# Reading an antibody interface on a YlxR domain

The surface that this antibody Fv covered on its target, a YlxR domain-containing protein, centered on a loop running between two helices. Beside it lay an acidic turn and a strand bearing an arginine. The structures were computed rather than measured, as was every verdict on whether a change strengthened, weakened or preserved binding.

Target: MRRCIGCMESKPKQDLIRIAFYEGELSVDPGGKAKGRGVYLCRSRECAALAKKKNALQRNFKQNFSGETIERIFEELLNAEQ

Starting design: VH: EVQLQQSGPELVQPGASVKISCKTSGYTDGDYYVHWVKQSHGKSLEWIGGINTASGKTSYKQSFKDKATLTVDKSSSTAYMELNSLTSEDSAVYYCATPRFDYWGQGTLVTVSA VL: DILLTQSPAILSVSPGERVSFSCRASQSVKNYLHWFQQRINGSPRLLIEYATTLASGIPSRFSGSGSGTDFTLTINSVESEDIADYYCQQTDSEPFTFGSGTKLEIK

The two are predicted to dock like this:
């Protein structure tokens, strides 16, 4: 069980997508195998939109990622749901 | 509590180099960026670049690419910025800052005198 | 590079007045815009991040608004300790850039 950083509900890890932070880099980690720290997000457009709006990645990782990086990560997340 | 402690002021001659240190304490993760910012007297703030403390990966504003060199010593949690070929235009206060620009060093005054 | 234009260069107000600072970007920076205070002989201090979010430890008299290209920092009742220079910064794309600043003076 992991908490979704969008809706803040606890879900089984298989219902979530991991986003990893390692050596200054963010990555979408659907397999859960990427190095570094991870946060988890529901596989839904609603939770992705909420997490982006509230700057959940920046807050959880305590990093100031460029807007270009944040937009790319969320675009990758939304595309991965298809 | 996160704190950034910078090395003291520098008075240098044109053409010389200077190396400014920025020691970070209170940060619980060893994987973060340290940013460097220039402020000339009476002027705005200018981002120089940043360095990741885990990988040593750097990013520079183009105008500083040949002026500044960013390095890090992971064992001492200290970031460094070296400024080369100094001119009077390099006279400024230089700051280091944490990834979100939420904590700043006290600044290091560099004065280049003819 | 994204140019941030702050206006006016100097604001002069009486204690207790409401004051607003303008920052305009040369292209959309979405919400990746931040505000800083710098008192004389001090380091910059983060006030507002991501256009509207009050930074930790910052008094509630400070607020931020705007998105895209037009942003505003507001102090709803100016106090004497607010005498400082105020800067906006964008982090949408590298190089990160700062505005030219607005100086707040108290009459």
């Amino acid at each position: 069980m992991r908490r979704c950083i969008g809706c803040m509900e606890s879900k089984p890890k298989q219902d979530l997508i991991r986003i990893a932070f390692y050596e200054g880099e963010l990555s979408v980690d659907p397999g859960g195998k990427a190095k570094g720290r991870g946060v988890y997000l529901c596989r839904s457009r609603e939770c992705a939109a909420l997490a982006k709006k509230k700057n959940a990645l920046q807050r959880n990782f305590k990093q100031n990622f460029s807007g270009e990086t944040i937009e790319r990560i969320f675009e990758e997340l939304l595309n991965a749901e298809q | 509590e996160v704190q950034l402690q910078q090395s003291g002021p520098e008075l240098v001659q044109p053409g010389a180099s200077v190396k400014i240190s920025c020691k970070t304490s209170g940060y619980t993760d060893g994987d973060y960026y340290v940013h460097w910012v220039k402020q000339s007297h009476g002027k705005s703030l200018e981002w120089i670049g940043g360095i990741n403390t885990a990988s040593g990966k750097t990013s520079y504003k183009q105008s500083f690419k040949d002026k500044a060199t960013l390095t890090v010593d992971k064992s001492s949690s200290t970031a460094y910025m070296e400024l080369n070929s100094l001119t009077s235009e390099d006279s400024a206060v230089y700051y280091c800052a944490t990834p979100r620009f939420d904590y700043w060093g006290q600044g290091t005054l560099v004065t280049v005198s003819a | 590079d994204i140019l941030l234009t702050q206006s006016p260069a100097i604001l002069s107000v009486s204690p207790g007045e409401r004051v607003s600072f303008s920052c305009r970007a040369s292209q959309s920076v979405k919400n990746y815009l931040h505000w800083f205070q710098q008192r004389i002989n001090g380091s910059p201090r983060l006030l507002i991040e991501y256009a509207t979010t009050l930074a930790s430890g910052i008094p509630s008299r400070f607020s931020g608004s705007g998105s895209g290209t037009d942003f505003t920092l507001t102090i709803n009742s100016v106090e004497s300790e607010d005498i400082a220079d105020y800067y906006c910064q964008q982090t949408d794309s590298e190089p990160f850039t700062f505005g030219s600043g607005t100086k707040l003076e108290i009459k």

Residues are numbered sequentially along each chain, not by an antibody scheme. At the start, the heavy chain met the target's turn at Glu23 to Glu25, its strand at Arg37 and its central loop at Lys62 to Asn64. The light chain covered the rest of that loop and the flanking helices. Each variant was made from, and compared with, the working design, meaning the best one so far.

## The acidic turn and its surroundings

Modeling suggested that, with heavy-chain p.Ser55Arg and light-chain p.Ser93Asn, the binder lost affinity. In CDR-H2, Arg55 still rested against target Glu23 and added a salt bridge to Glu25, while Asn93 in CDR-L3 stayed against target Glu68. Elsewhere, light-chain Asn31 gained a hydrogen bond to target Asn55, and the backbone of heavy-chain Asp31 lost one to target Gln63. These trades did not clearly explain the decline.

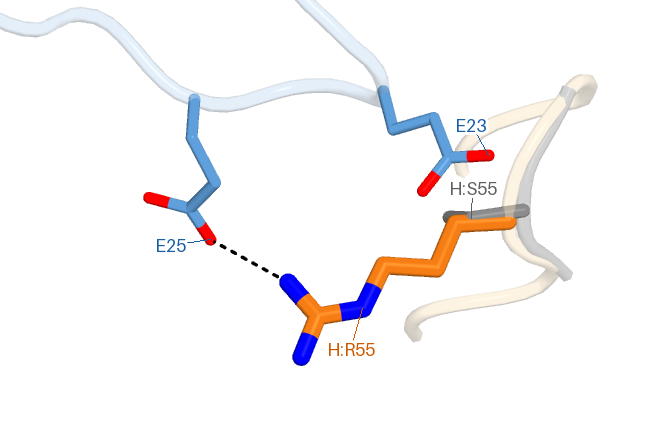
Heavy-chain p.Ser55Arg beside target Glu23 and Glu25, with the old side chain in gray, the new one in orange and target residues in blue. These views use one predicted model apiece and draw its polar contacts as dashes; the text counts only contacts that most of the models share.

Relative to the working design, heavy-chain p.Asp31Tyr, p.Ser55Ala and p.Pro99Ile made a far poorer predicted binder. Asp31 in CDR-H1 had nestled against target Phe21 and Glu23 and hydrogen-bonded to the turn's backbone, whereas tyrosine only grazed target Gln63. Ala55 lost steady contact, Ile99 stayed on target Gln63, and the salt bridges to target Arg37 and Glu25 disappeared. A bulky ring may have fitted poorly where a small polar group had sat.

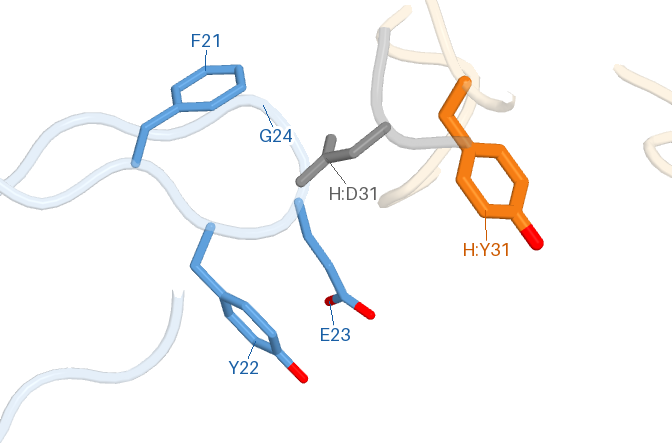
Heavy-chain p.Asp31Tyr near target Phe21, Tyr22, Glu23 and Gly24.

With the working design as the baseline, heavy-chain p.Asp31Asn plus light-chain p.Lys30Asn and p.Asp92Pro sharply lowered predicted affinity. The binder could not be placed reliably, so its new contacts were unknown. The backbone of light-chain Asp92 had bonded to target Gly67 and Glu68, an arrangement that proline, rigid and lacking an amide hydrogen, could have disrupted. The asparagines also removed charges beside the target's turn and its Glu71.

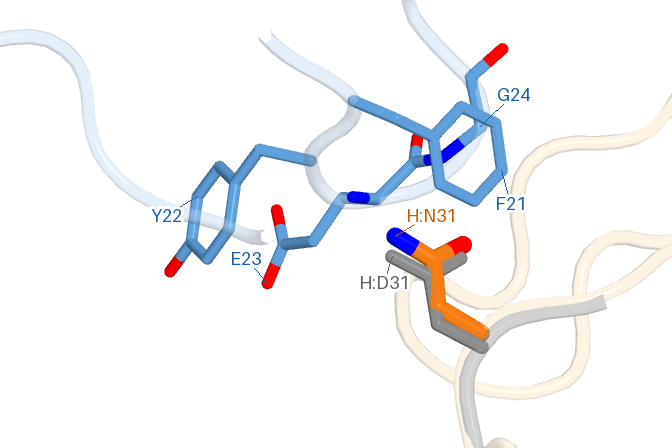
Heavy-chain p.Asp31Asn, laid onto the earlier pose, near target Phe21 through Gly24.

## The helices facing the light chain

With light-chain p.Asp92Leu alone, modeling suggested that the binder retained its affinity. Leucine kept the backbone hydrogen bonds to target Gly67 and Glu68 and leaned against Gly67. Light-chain Lys30 gained a salt bridge to target Glu71, and light-chain Tyr50 a hydrogen bond to target Gln58. The aspartate's charge appeared dispensable, but the change was not kept.

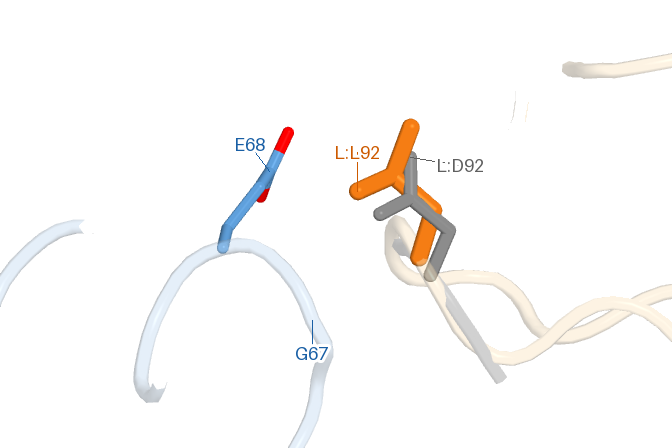
Light-chain p.Asp92Leu beside target Gly67 and Glu68.

Compared with the working design, heavy-chain p.Pro99Leu with light-chain p.Tyr32Lys and p.Ser93Asn gave a much weaker predicted binder. No trustworthy pose emerged. Tyr32 in CDR-L1 had covered target Gly67 and Ile70 and hydrogen-bonded to Glu71, and a flexible lysine may have been a poor substitute for its flat ring. The other changes, at positions facing target Gln63 and Glu68, could also have contributed.

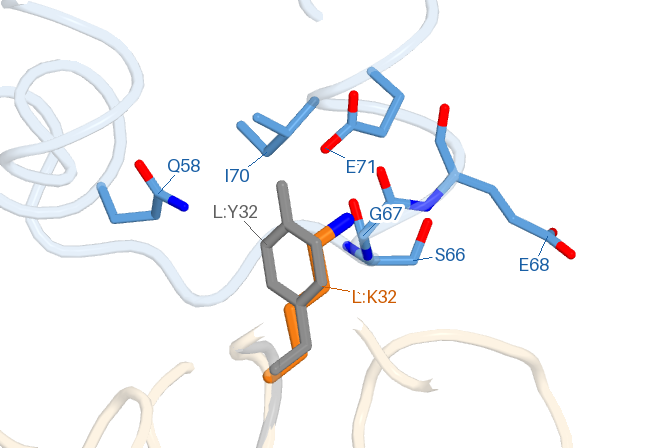
Light-chain p.Tyr32Lys, laid onto the earlier pose, near target Gly67, Ile70 and Glu71.

Against the same baseline, heavy-chain p.Ser55Asp with light-chain p.Tyr50Arg and p.Ser93Phe greatly reduced computed affinity. Tyr50 in CDR-L2 had lain along target Asn55 and Gln58 and bonded to Asn64. In a shifted pose, arginine kept the Asn55 contact but bonded to the backbone of target Lys52. Light-chain Phe93 remained on target Glu68, while heavy-chain Asp55 scarcely reached the acidic turn, perhaps through charge repulsion. The salt bridge to target Arg37 was also lost.

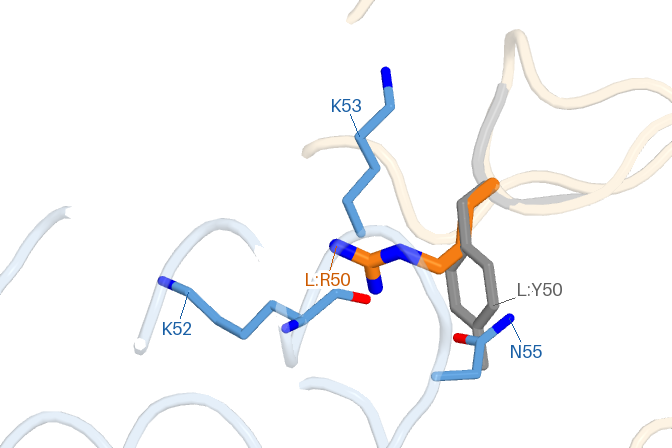
Light-chain p.Tyr50Arg near target Lys52, Lys53 and Asn55, with the old binder laid onto the new pose.

Modeling suggested that, upon heavy-chain p.Lys57Arg with light-chain p.Asp92Tyr and p.Phe96Tyr, the binder gained affinity. Arg57 in CDR-H2 preserved the salt bridge to target Glu25, lay against that residue and bonded to the backbone of Glu23, as arginine's broad charged group allows. In CDR-L3, Tyr92 kept the backbone bonds and added packing over target Gly67 and Glu68, while Tyr96 stayed on target Ser66. Light-chain Lys30 and Ser93 gained polar contacts with target Glu71 and Glu68, respectively. No change could be credited alone, and all three entered the working design.

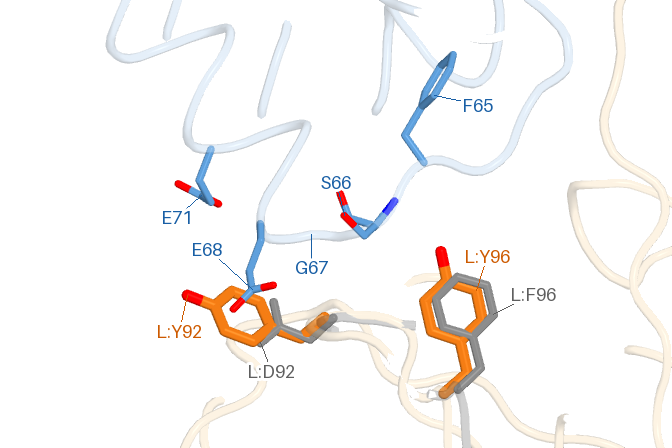
Light-chain p.Asp92Tyr and p.Phe96Tyr beside target Ser66, Gly67, Glu68 and Glu71.

Relative to this new working design, heavy-chain p.Tyr27Ala and p.Pro99Glu with light-chain p.Tyr50Thr made a far poorer predicted binder. Ala27 lost a faint contact with target Lys62, and Glu99 only skimmed target Gln63, where proline had sat snugly. Thr50 hardly reached target Asn55, probably being too short to span the surface that tyrosine had covered. The pose shifted, and CDR-H1 lost contacts with target Phe21, Glu23 and Arg37.

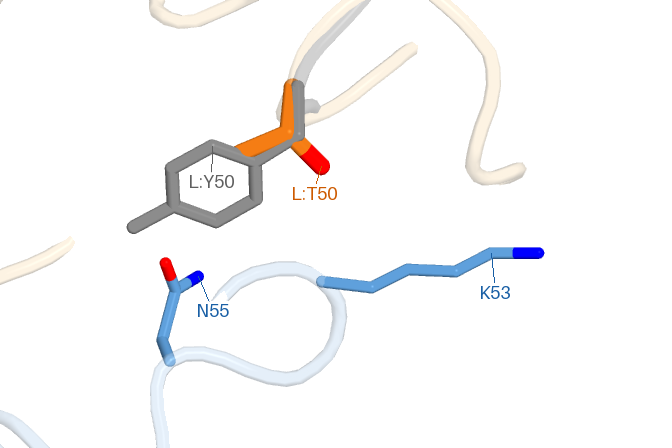
Light-chain p.Tyr50Thr near target Lys53 and Asn55, with the old binder laid onto the new pose.

With the working design as the reference, light-chain p.Tyr32Arg and p.Tyr96Ser steeply lowered expected affinity. The tyrosines had covered target Ser66, Gly67 and Ile70. Without them the binder adopted a different pose, with Arg32 paired to target Glu76 and Ser96 just brushing target Glu68. The new salt bridge apparently could not replace the lost packing.

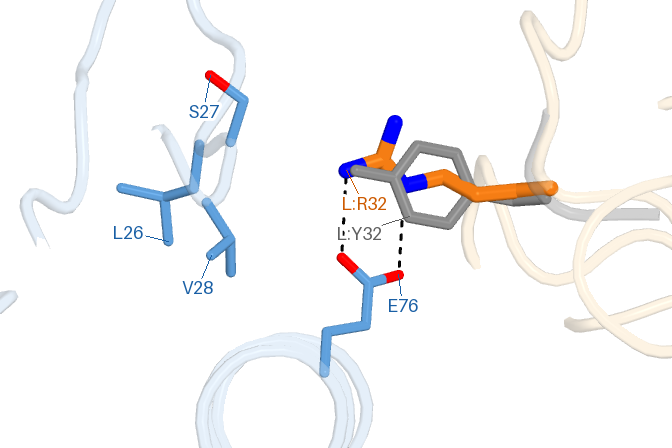
Light-chain p.Tyr32Arg near target Leu26, Ser27, Val28 and Glu76, with the old binder laid onto the new pose.

## Along the central loop

Modeling indicated that heavy-chain p.Phe101Asn left affinity about where it was. Both side chains at this CDR-H3 position only grazed target Asn64, so there was probably little to lose or gain. The working design kept phenylalanine.

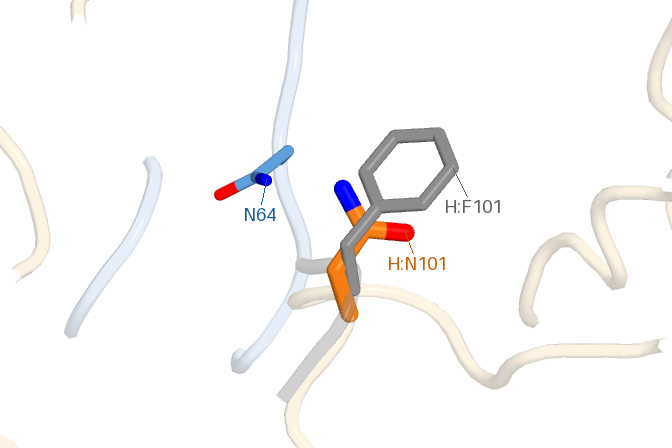
Heavy-chain p.Phe101Asn near target Asn64.

Next to the working design, heavy-chain p.Asp29Ser and p.Tyr33Trp with light-chain p.Tyr32Arg produced a much poorer predicted binder. Its placement was too uncertain to read contacts from. Serine removed the charge that had paired with target Arg37, tryptophan added bulk beside target Gly24, and arginine replaced the ring over target Gly67 and Ile70. Any of these could have mattered.

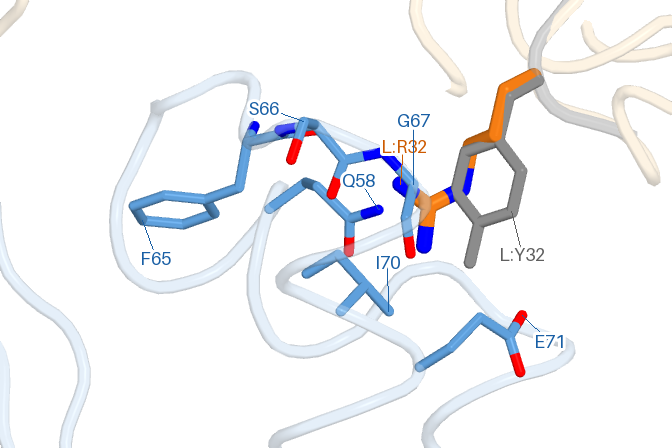
Light-chain p.Tyr32Arg, laid onto the earlier pose, near target Gly67, Ile70 and Glu71.

Taking the working design as the baseline, heavy-chain p.Tyr33Phe and light-chain p.Tyr92Trp raised predicted affinity. Trp92 held the backbone bonds and extended its packing beyond target Gly67 and Glu68 to Glu71. Phe33 left target Gly24 for a faint touch on Gln63, and other binder residues lost some packing on target Asn64, Ile70 and Glu71. The larger ring at light-chain 92 was a plausible cause, though it was not tested alone. Both changes were carried forward.

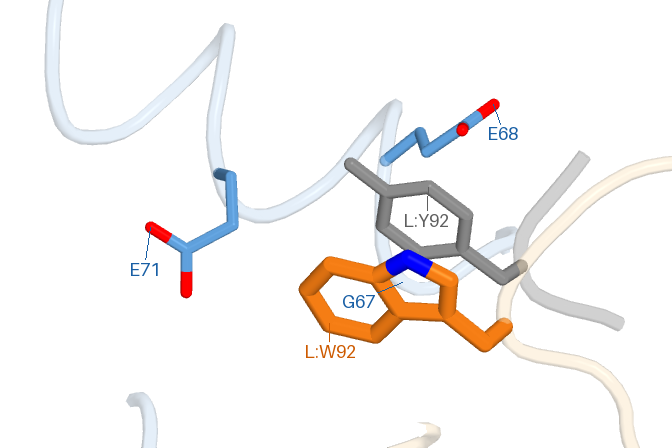
Light-chain p.Tyr92Trp beside target Gly67, Glu68 and Glu71.

Modeling suggested that, upon light-chain p.Tyr32Ser, the binder lost affinity. In the working design, this tyrosine hydrogen-bonded to target Gln58 and rested on Gly67, whereas serine made only glancing contact with Gly67. Neighboring light-chain Asn31 also lost its bond to the backbone of target Lys53. Made alone, the change implied that a hydroxyl was not enough without the ring's reach and surface.

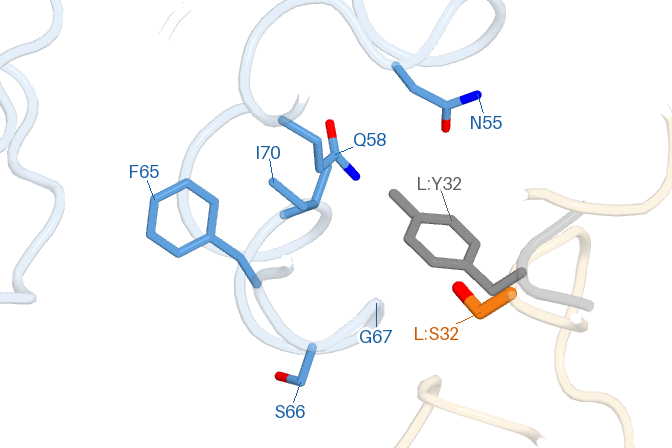
Light-chain p.Tyr32Ser near target Gln58, Gly67 and Ile70.

Relative to the working design, heavy-chain p.Asp29Asn and p.Tyr32Asp with light-chain p.Tyr96Leu made a poorer predicted binder. Neutral Asn29 gave up the salt bridge to target Arg37, and Leu96 no longer rested on target Ser66. Heavy-chain position 32 was marginal before and after, but its neighbor Asp31 lost its bonds to the target's turn, where heavy-chain Asn52 gained one. Lost charge pairing and lost ring contact may both have contributed.

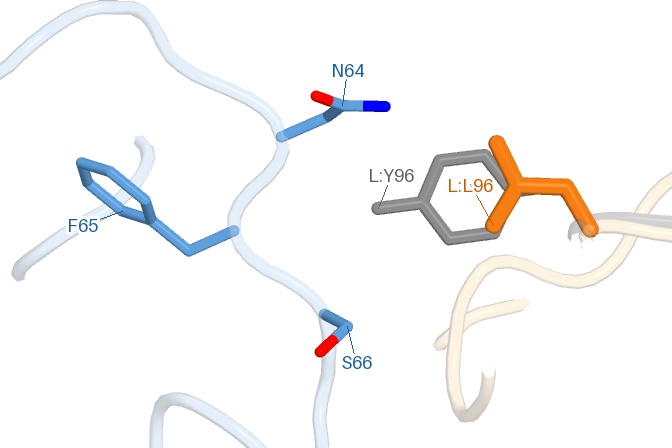
Light-chain p.Tyr96Leu beside target Asn64, Phe65 and Ser66.

With the working design as the baseline, heavy-chain p.Arg100Gln raised computed affinity. This CDR-H3 arginine had lain against target Lys62 and Gln63, while glutamine settled against target Gln58 as the pose shifted. Heavy-chain Asp31 left target Phe21 and Glu23 for a salt bridge with Arg37 and a hydrogen bond to Gln63, and heavy-chain Tyr27 closed onto target Lys62. Removing a long, positive side chain from beside that lysine may have let the heavy chain reseat. The change was kept.

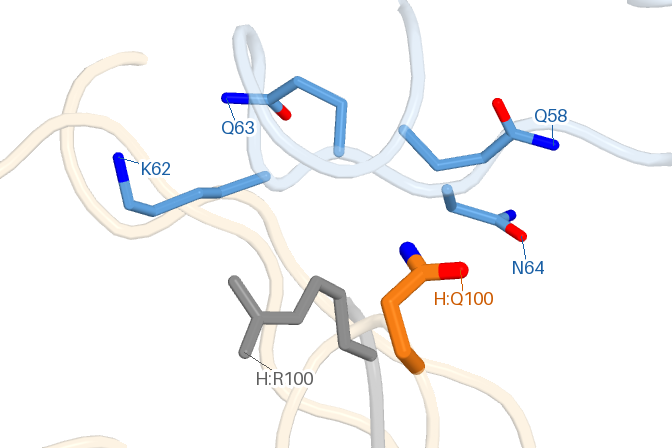
Heavy-chain p.Arg100Gln near target Gln58, Lys62, Gln63 and Asn64.

## The assembled interface

That variant was the best overall, predicted to bind far better than the start and modeled with a confident interface. It carried heavy-chain p.Tyr33Phe, p.Lys57Arg and p.Arg100Gln, with light-chain p.Asp92Trp and p.Phe96Tyr.

Final design: VH: EVQLQQSGPELVQPGASVKISCKTSGYTDGDYFVHWVKQSHGKSLEWIGGINTASGRTSYKQSFKDKATLTVDKSSSTAYMELNSLTSEDSAVYYCATPQFDYWGQGTLVTVSA VL: DILLTQSPAILSVSPGERVSFSCRASQSVKNYLHWFQQRINGSPRLLIEYATTLASGIPSRFSGSGSGTDFTLTINSVESEDIADYYCQQTWSEPYTFGSGTKLEIK

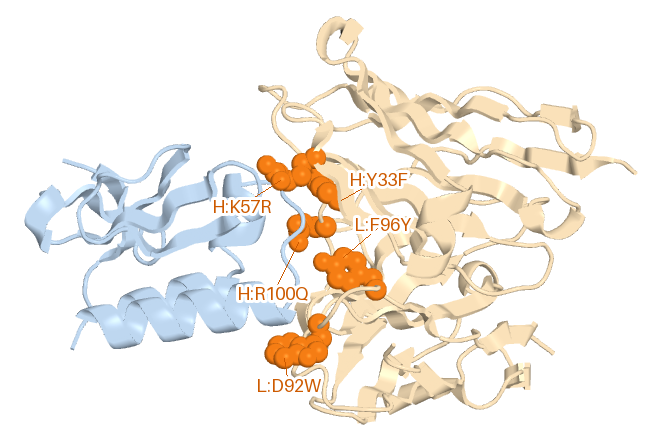
The final complex, with the target in pale blue, the binder in pale orange and side chains that differ from the start as orange spheres.

On the light chain, the predictions favored aromatic residues over the target's central loop and helices. Tyr32, covering target Gly67, Ile70 and Glu71, had the most direct support. Evidence from combined changes pointed to Tyr50 against target Asn55 and Gln58, a ring at 96 against target Ser66, and a large ring at 92 with its backbone free to bond to target Gly67 and Glu68.

On the heavy chain, they favored neutral glutamine over arginine at 100. With less certainty, they also favored aspartates at 29 and 31 near target Arg37, arginine at 57 by the acidic turn, and Phe33 and Pro99 against the central loop.

The predictions argued against swapping the light-chain rings for small or positively charged side chains, putting proline at light-chain 92, or removing the CDR-H1 aspartates. An extra salt bridge was no guarantee of better predicted binding, and the favored designs kept the light chain's rings and backbone bonds while building on them.